Q: The target is a bacterial DUF1653 domain-containing protein: MNKDLTTTPSITSGRYRHYKGSDYEVFGLVRHSETEEWLVHYRTLYGDFSHWVRPYAMFTEEVVIDGVAQPRFALINDEAVIINDQ

The starting minibinder is: SNPFDATLLSRVGDTITVEVTDKNGKTYTATVIFPEEDANYAVAATVDGVTIFFVRFDGKLLVWMDEPYEDDDDKPGIIVMQELEL

Backbone model:
Amino acid sequence: MNKDLTTTPSITSGRYRHYKGSDYEVFGLVRHSETEEWLVHYRTLYGDFSHWVRPYAMFTEEVVIDGVAQPRFALINDEAVIINDQ
Amino acid sequence: SNPFDATLLSRVGDTITVEVTDKNGKTYTATVIFPEEDANYAVAATVDGVTIFFVRFDGKLLVWMDEPYEDDDDKPGIIVMQELEL
């Protein structure tokens, strides 16, 4: 089967904001060739603009800050005020 | 400072050879077969007990050395990658 979307996690490529305020560009997912773990490939949008990976679960998890659950990395939406559910 | 250096030694077809130098000055030479159709993978090569990963991105090769992950919200990710021109 050439399209196996049910076994591939999804992530939206684009700009993300870490809950501490730094921005990143997410390119997509790569799969660890030996463990088959999914990794998010992204880069910093500050400093040296370096490329990084992080396990999918750790990238997409929520954190609790001052009693409020929020994404560790949140997708940045342009013009979030325009509200038609997108 | 950068935790390691990487140098592309050769590329012959899909066979890529890289030299990686760790922070202690020890060098590792890793060779992988990495065709473009496998670009969804982080391809692993284990050399002298050390695992080195390769990712294809935008005509470049991103390389890193596997190391134990410690969750640190002040770091942009688990592992910084070195970017090599192919």
């Amino acid at each position: 089967m050439n399209k196996d979307l049910t076994t591939t996690p999804s992530i939206t490529s684009g700009r993300y904001r870490h809950y501490k305020g730094s921005d990143y560009e997410v390119f997509g997912l790569v799969r660890h060739s030996e463990t088959e773990e999914w990794l998010v490939h992204y880069r910093t949008l500050y400093g040296d603009f370096s490329h990084w990976v992080r396990p999918y679960a750790m990238f997409t998890e929520e954190v609790v800050i001052d009693g409020v659950a929020q994404p560790r990395f949140a997708l940045i939406n342009d013009e979030a005020v325009i509200i038609n559910d997108q | 400072s950068n935790p390691f250096d990487a140098t592309l030694l050769s590329r012959v077809g899909d066979t890529i050879t890289v030299e990686v130098t760790d922070k202690n000055g020890k060098t590792y030479t890793a060779t992988v077969i990495f065709p473009e159709e496998d670009a969804n993978y982080a391809v692993a090569a284990t050399v002298d007990g050390v695992t080195i990963f390769f990712v294809r991105f935008d005509g470049k090769l991103l390389v890193w050395m596997d190391e134990p992950y410690e969750d640190d919200d002040d770091k942009p990710g688990i592992i910084v990658m070195q970017e090599l021109e192919l």

A: All structures and binding outcomes here are computed, not measured.

Q: The first step makes the binder replacements Ala42Val and Val55Arg. Ala42 touches target Val30 and hydrogen-bonds to Arg31 and Ser33; Val55 grazes Val30. Does the variant retain less predicted affinity than the start?

A: Yes, it retains less, so the start remains the current lead. No reliable pose emerges; crowding or the added charge could be responsible.

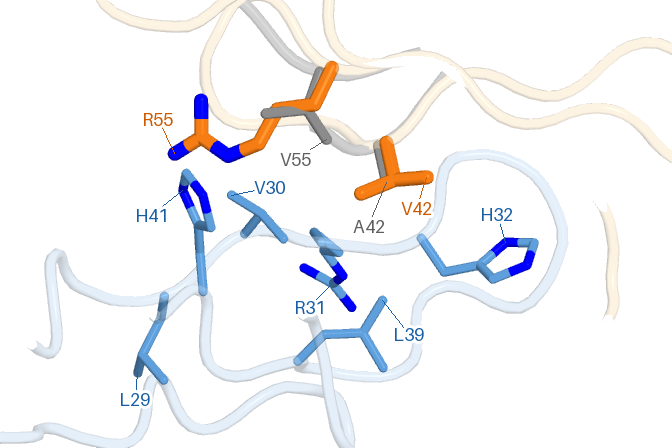
Ala42Val and Val55Arg near target Val30 and His41, with old side chains gray, new ones orange and target residues blue. Only one of the repeated predictions is pictured each time, with dashes for its possible hydrogen bonds; a bond that most other predictions lack is treated as absent in the text.

Q: Next come Asp72Glu and Val80Lys. Loop residue Asp72 has no steady contact, and strand residue Val80 brushes target His51 and Trp52. Is the binder predicted to attach better?

A: Yes, it attaches better in the model and becomes the current lead. Lys80 forms a salt bridge with target Asp48 and lies against Ser50 and Trp52, while binder Ile79 and Met81 gain packing. Glu72 finds no steady partner, so lysine probably contributes more, though neither replacement is isolated.

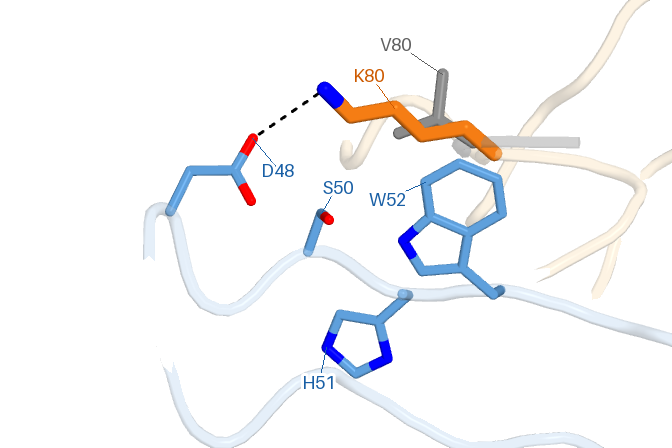
Val80Lys beside target Asp48, Ser50 and Trp52.

Q: Leu62Asn changes a strand residue resting on target His41 and His51. For predicted binding, is that an improvement or a regression?

A: A large regression, with no dependable pose. Polar asparagine probably cannot replace leucine's nonpolar cover over those rings.

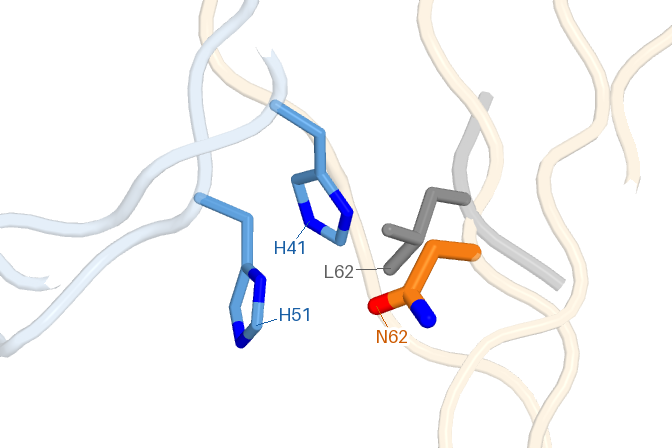
Leu62Asn beside target His41 and His51.

Q: Take Ala44Leu with Trp64Tyr. Ala44 hydrogen-bonds to target Ser33 and touches Glu34; Trp64 covers target Leu39 and Val53. Is predicted binding stronger or weaker?

A: Weaker. Leu44 trades alanine's contacts for target His32, and Tyr64 keeps only Val53. Either the lost hydrogen bond or the smaller ring could explain it.

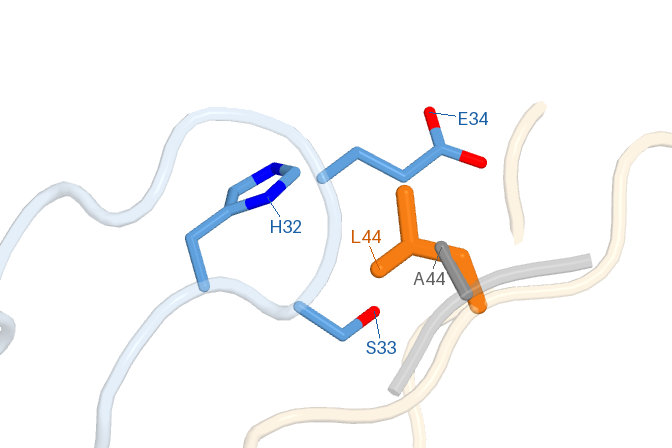
Ala44Leu near target His32, Ser33 and Glu34.

Q: With Ala42Tyr and Phe53Val, the old strand residues bond to target Arg31 and Ser33 and lean on His32, respectively. Is less affinity predicted?

A: Yes, far less, and the binder cannot be placed reliably. Tyrosine may crowd the backbone pairing, while valine may fall short of His32.

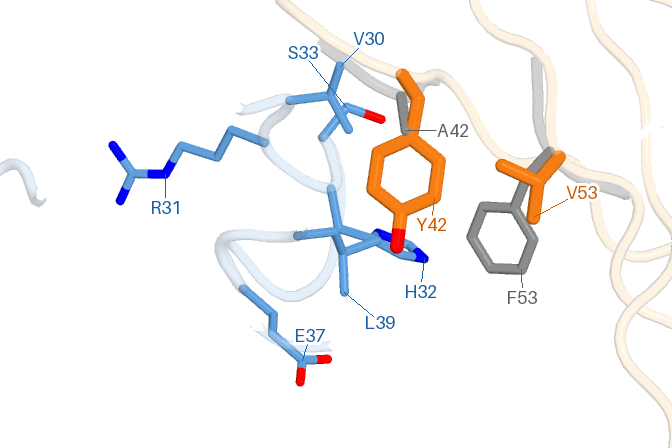
Ala42Tyr and Phe53Val near target Arg31, His32 and Ser33.

Q: What about Phe57Asn and Met81Arg? Phe57 sits against target Phe27, His41 and His51; Met81 contacts target His41, His51, Trp52 and Val53. Does the modelled binder attach better?

A: No, far less well, and its pose is uncertain. Both replacements put polar groups on strands that seem to need nonpolar packing.

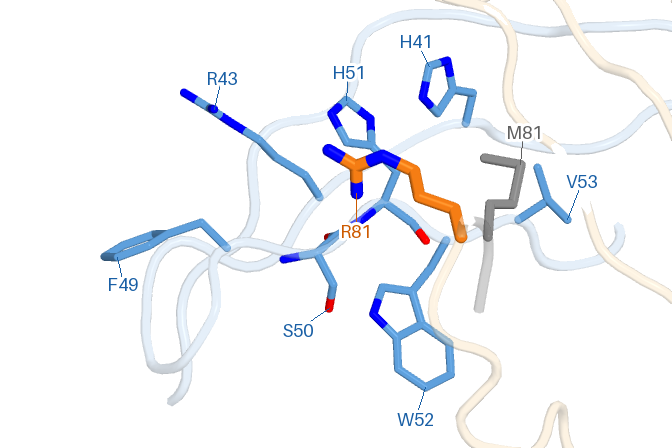
Met81Arg laid onto the earlier pose, near target His41, His51 and Trp52.

Q: Asp71Ala and Glu83Asp alter residues that only skim target Met58 and His51, respectively. Is the prediction an improvement or a regression?

A: A regression. Neither new residue holds a steady contact, and such faint interactions do not explain the drop.

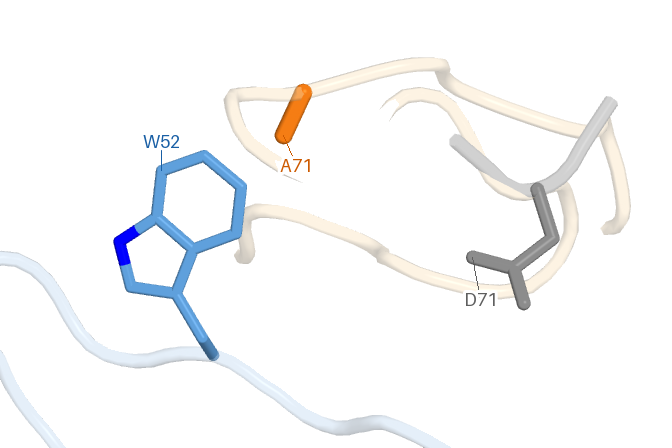
Asp71Ala near target Trp52, with the old binder laid onto the new pose.

Q: Now Phe57Ile accompanies Asp71Glu. Phe57 meets target Phe27, His41 and His51, while Asp71 grazes Met58. Is computed binding stronger or weaker?

A: Much weaker, without a trustworthy pose. Isoleucine is nonpolar too, so the patch may need a flat ring, although Asp71Glu could contribute.

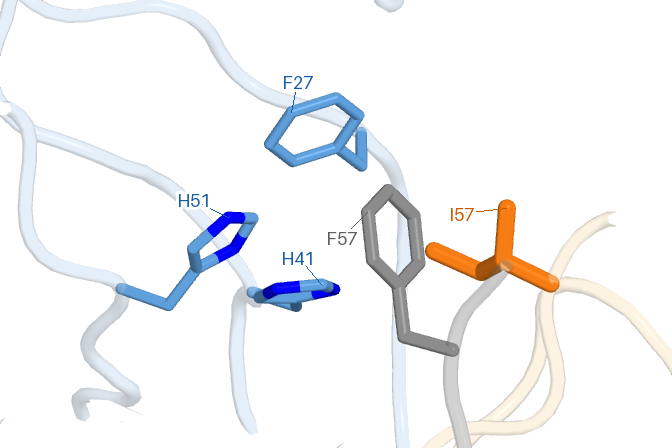
Phe57Ile beside target Phe27, His41 and His51.

Q: Ala42Ile comes alone, where alanine's backbone bonds to target Arg31 and Ser33. Does it retain less predicted affinity?

A: Yes, less. Ile42 touches target Val30, Arg31 and His32 but loses the hydrogen bonds. Bulk probably pushes the backbones apart, which also fits the valine and tyrosine variants.

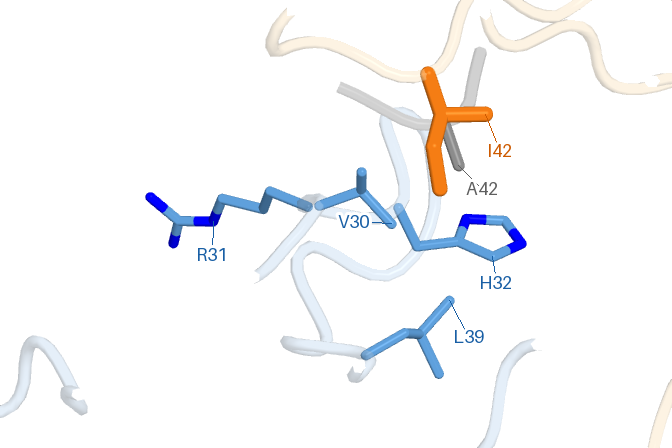
Ala42Ile near target Val30, Arg31 and His32.

Q: Asn40Ile and Tyr41Gln change the adjoining loop. Asn40 pairs backbones with target Arg31, and Tyr41 rests on Arg31 and Ser33. Is attachment expected to improve?

A: No, it is expected to worsen. Ile40 keeps the backbone bond, but Gln41 merely brushes target Val30 and Arg31, and binder Asp74 loses its salt bridge to target Lys20. Lost ring packing may matter.

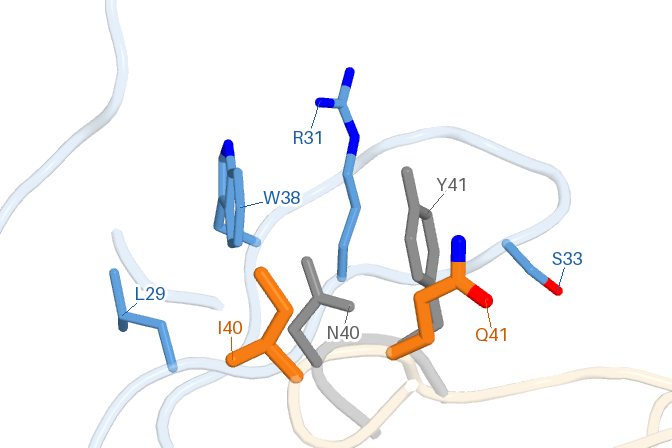
Asn40Ile and Tyr41Gln near target Arg31 and Ser33.

Q: Phe57Ile returns with Ile78Val. Phe57 contacts target Phe27, His41 and His51; loop residue Ile78 touches target Met58. Does predicted binding improve or regress?

A: It regresses sharply, leaving no credible pose. Losing the Phe57 ring is again the suspect, though shortening Ile78 may also cost packing.

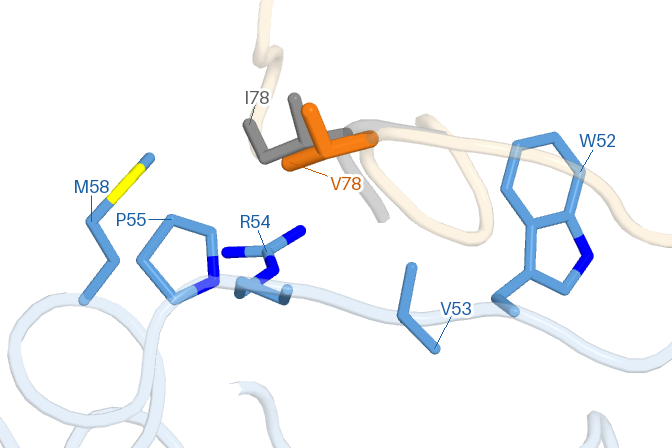
Ile78Val near target Trp52, Arg54 and Met58.

Q: Asn40Gln and Tyr41Gln revisit the backbone bond to target Arg31 and the ring against Arg31 and Ser33. Is modelled binding stronger or weaker?

A: Weaker. Gln40 preserves the bond, while Gln41 hardly reaches Arg31. Both variants of this loop share Tyr41Gln, which suggests the ring matters without proving it.

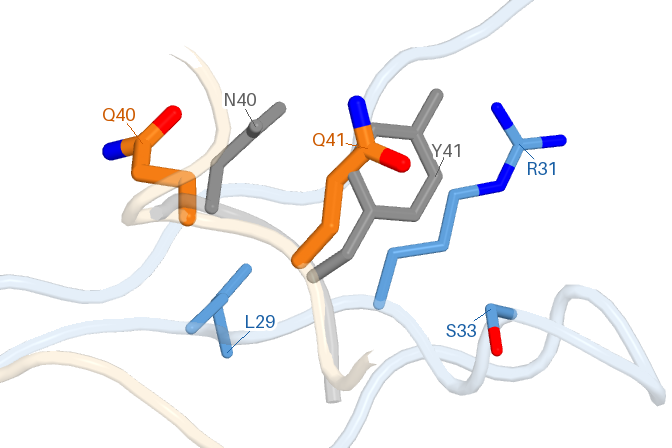
Asn40Gln and Tyr41Gln near target Leu29, Arg31 and Ser33.

Q: Consider Leu62Gln with Asp71Ile. Leu62 lies on target His41 and His51, and Asp71 skims Met58. Is less affinity expected?

A: Yes, far less, with no clear placement. Polarity at position 62 is a plausible cause, but this step cannot separate the replacements.

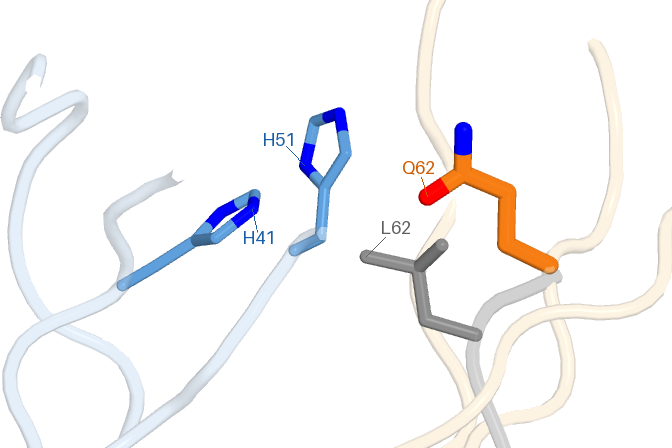
Leu62Gln beside target His41 and His51.

Q: And with Leu62Gln alone, replacing the leucine against those same histidines, does the modelled binder attach better?

A: No, far less well, again with an unresolved pose. This replacement is enough by itself and, like asparagine, suggests the position needs a nonpolar side chain.

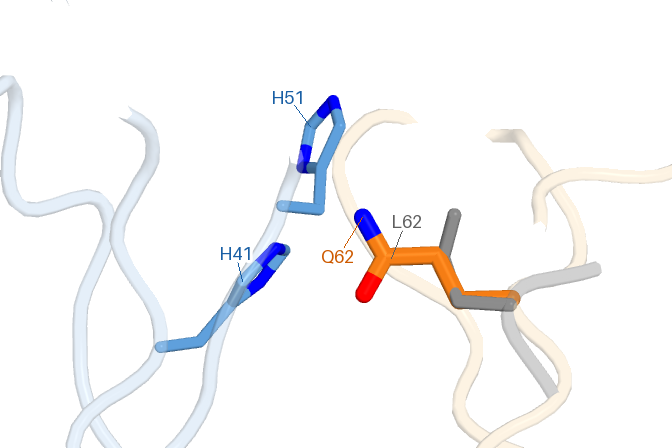
Leu62Gln laid onto the earlier pose, beside target His41 and His51.

Q: Next are Tyr69Trp and Ile79Leu. Loop residue Tyr69 grazes target Trp52; strand residue Ile79 touches target Val53 and pairs with its backbone. Is that a predicted improvement or regression?

A: Neither; it performs on par, and the current lead stays. Trp69 has no steady contact, and Leu79 keeps both interactions with Val53, so little seems to change.

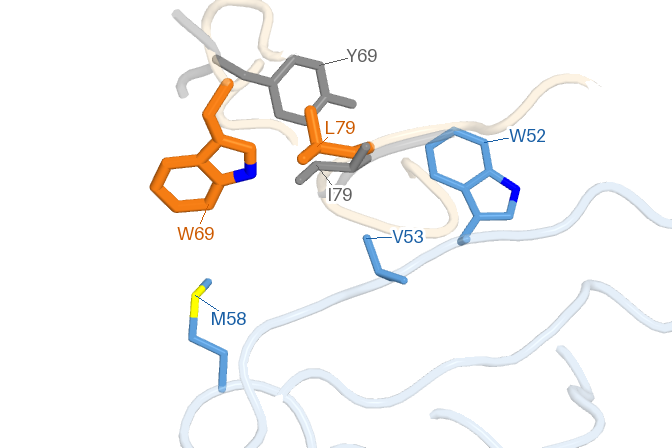
Ile79Leu and Tyr69Trp near target Trp52, Val53 and Met58.

Q: Val55Leu lengthens a strand residue that touches target Val30. Is predicted binding stronger or weaker?

A: Much stronger, making this the current lead. Leu55 reaches target His41, probably filling nonpolar space that valine leaves open and arginine would suit poorly. Binder Thr51 gains packing with target Glu34, and binder Asp66 a hydrogen bond to His32. However, binder Tyr41 loses its packing, and Ala42 its backbone pairing with target Ser33.

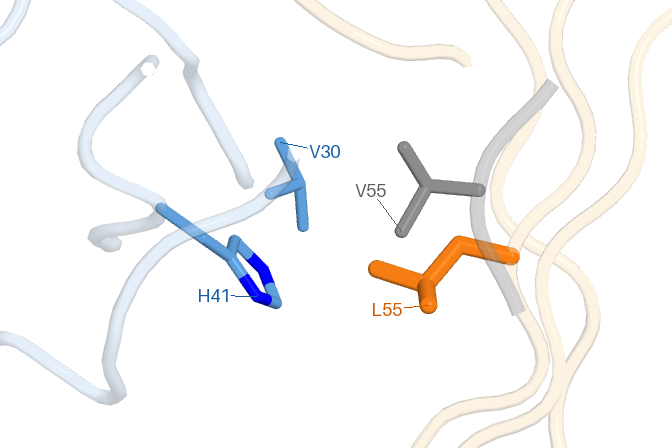
Val55Leu beside target Val30 and His41.

Q: Then come Phe53Asn and Ile79Tyr. Phe53 leans on target His32, and Ile79 touches and pairs with target Val53. Does the variant retain less predicted affinity?

A: No, it holds far more and becomes the current lead. Asn53 hydrogen-bonds to His32, and Tyr79 keeps both Val53 interactions. Binder Tyr41 regains target Arg31, and binder Ala42 touches His32 and pairs with Ser33 again, while the Thr51 and Asp66 contacts disappear. A small polar partner may suit His32, but either replacement could carry the gain.

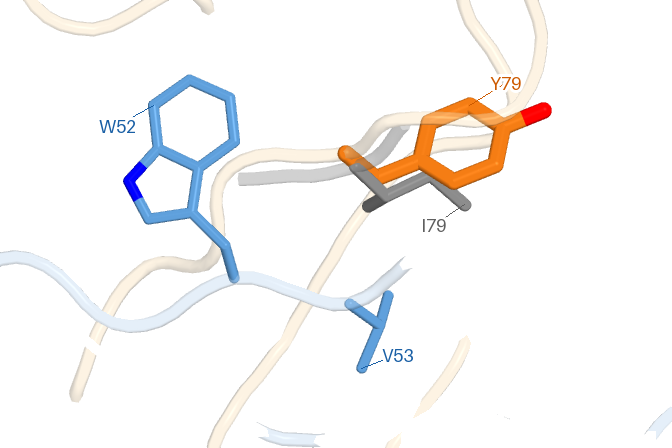
Ile79Tyr beside target Trp52 and Val53.

Q: Tyr41Phe removes the hydroxyl from the ring lying on target Arg31. Is the binder predicted to attach better?

A: No, about as before, so the current lead keeps tyrosine. Phe41 still covers Arg31, suggesting the hydroxyl is dispensable, though binder Ala42 and Met81 lose contact with target His32 and His41, respectively.

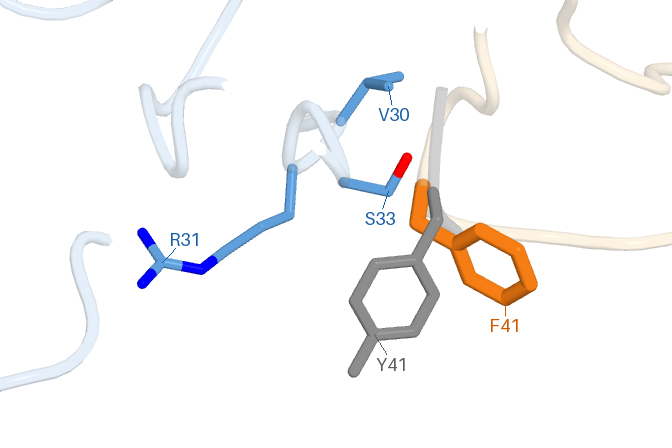
Tyr41Phe near target Val30, Arg31 and Ser33.

Q: Lys80Pro and Met81Val change strand neighbours. Lys80 bridges to target Asp48 and touches Ser50 and Trp52; Met81 contacts target His41, His51, Trp52 and Val53. Does computed binding improve or regress?

A: It regresses greatly. Pro80 keeps only Trp52, and Val81 loses His41. Binder Leu55 also loses target His41, while Phe57 and Leu62 lose target His51. The missing salt bridge, proline's rigidity and valine's short reach could all contribute.

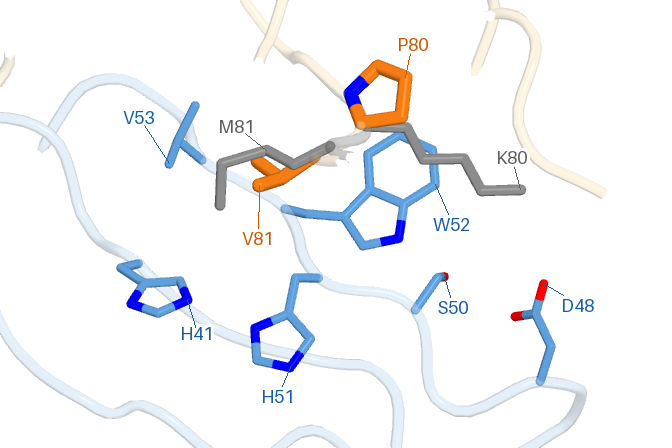
Lys80Pro and Met81Val near target His41, Asp48 and Trp52.

Q: Which design ranks best overall?

A: The one carrying Phe53Asn, Val55Leu, Asp72Glu, Ile79Tyr and Val80Lys, predicted to bind far better than the start through a confidently modelled interface: SNPFDATLLSRVGDTITVEVTDKNGKTYTATVIFPEEDANYAVAATVDGVTINFLRFDGKLLVWMDEPYEDEDDKPGIYKMQELEL

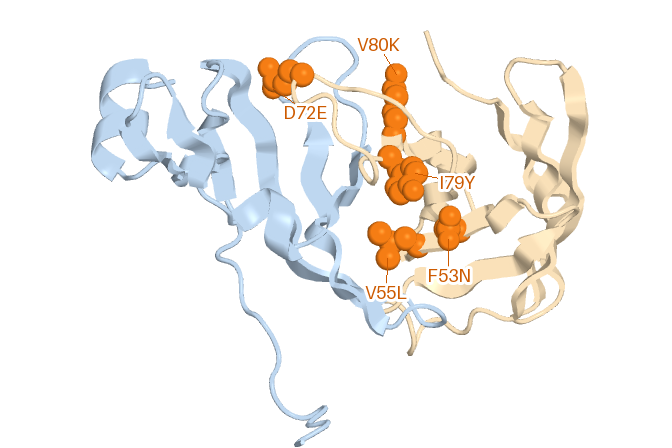
The final complex, with the target pale blue, the binder pale orange and side chains differing from the start as orange spheres.

Q: What does this target want from a binder?

A: The predictions favor nonpolar packing around target Phe27, His41 and His51, supplied by binder Leu55, Phe57, Leu62 and Met81, with Trp64 covering target Leu39 and Val53. Backbone pairing supports this core: binder positions 40 and 42 bond to the target's Arg31 to Ser33 stretch, and positions 79 and 81 to target Val53 and His51.

They also favor a small residue at binder position 42, an aromatic ring at 41 and, on evidence from paired replacements, asparagine at 53 for target His32 and lysine at 80 for target Asp48. In the final model, the binder's acidic loop from Asp71 to Asp73 meets target Lys20, Arg54 and Arg72.

The predictions disfavor bulk at binder position 42 and polar amides at 62. Variants that remove the ring at 57, or replace Met81 or Lys80, also fare much worse, although those changes never appear alone.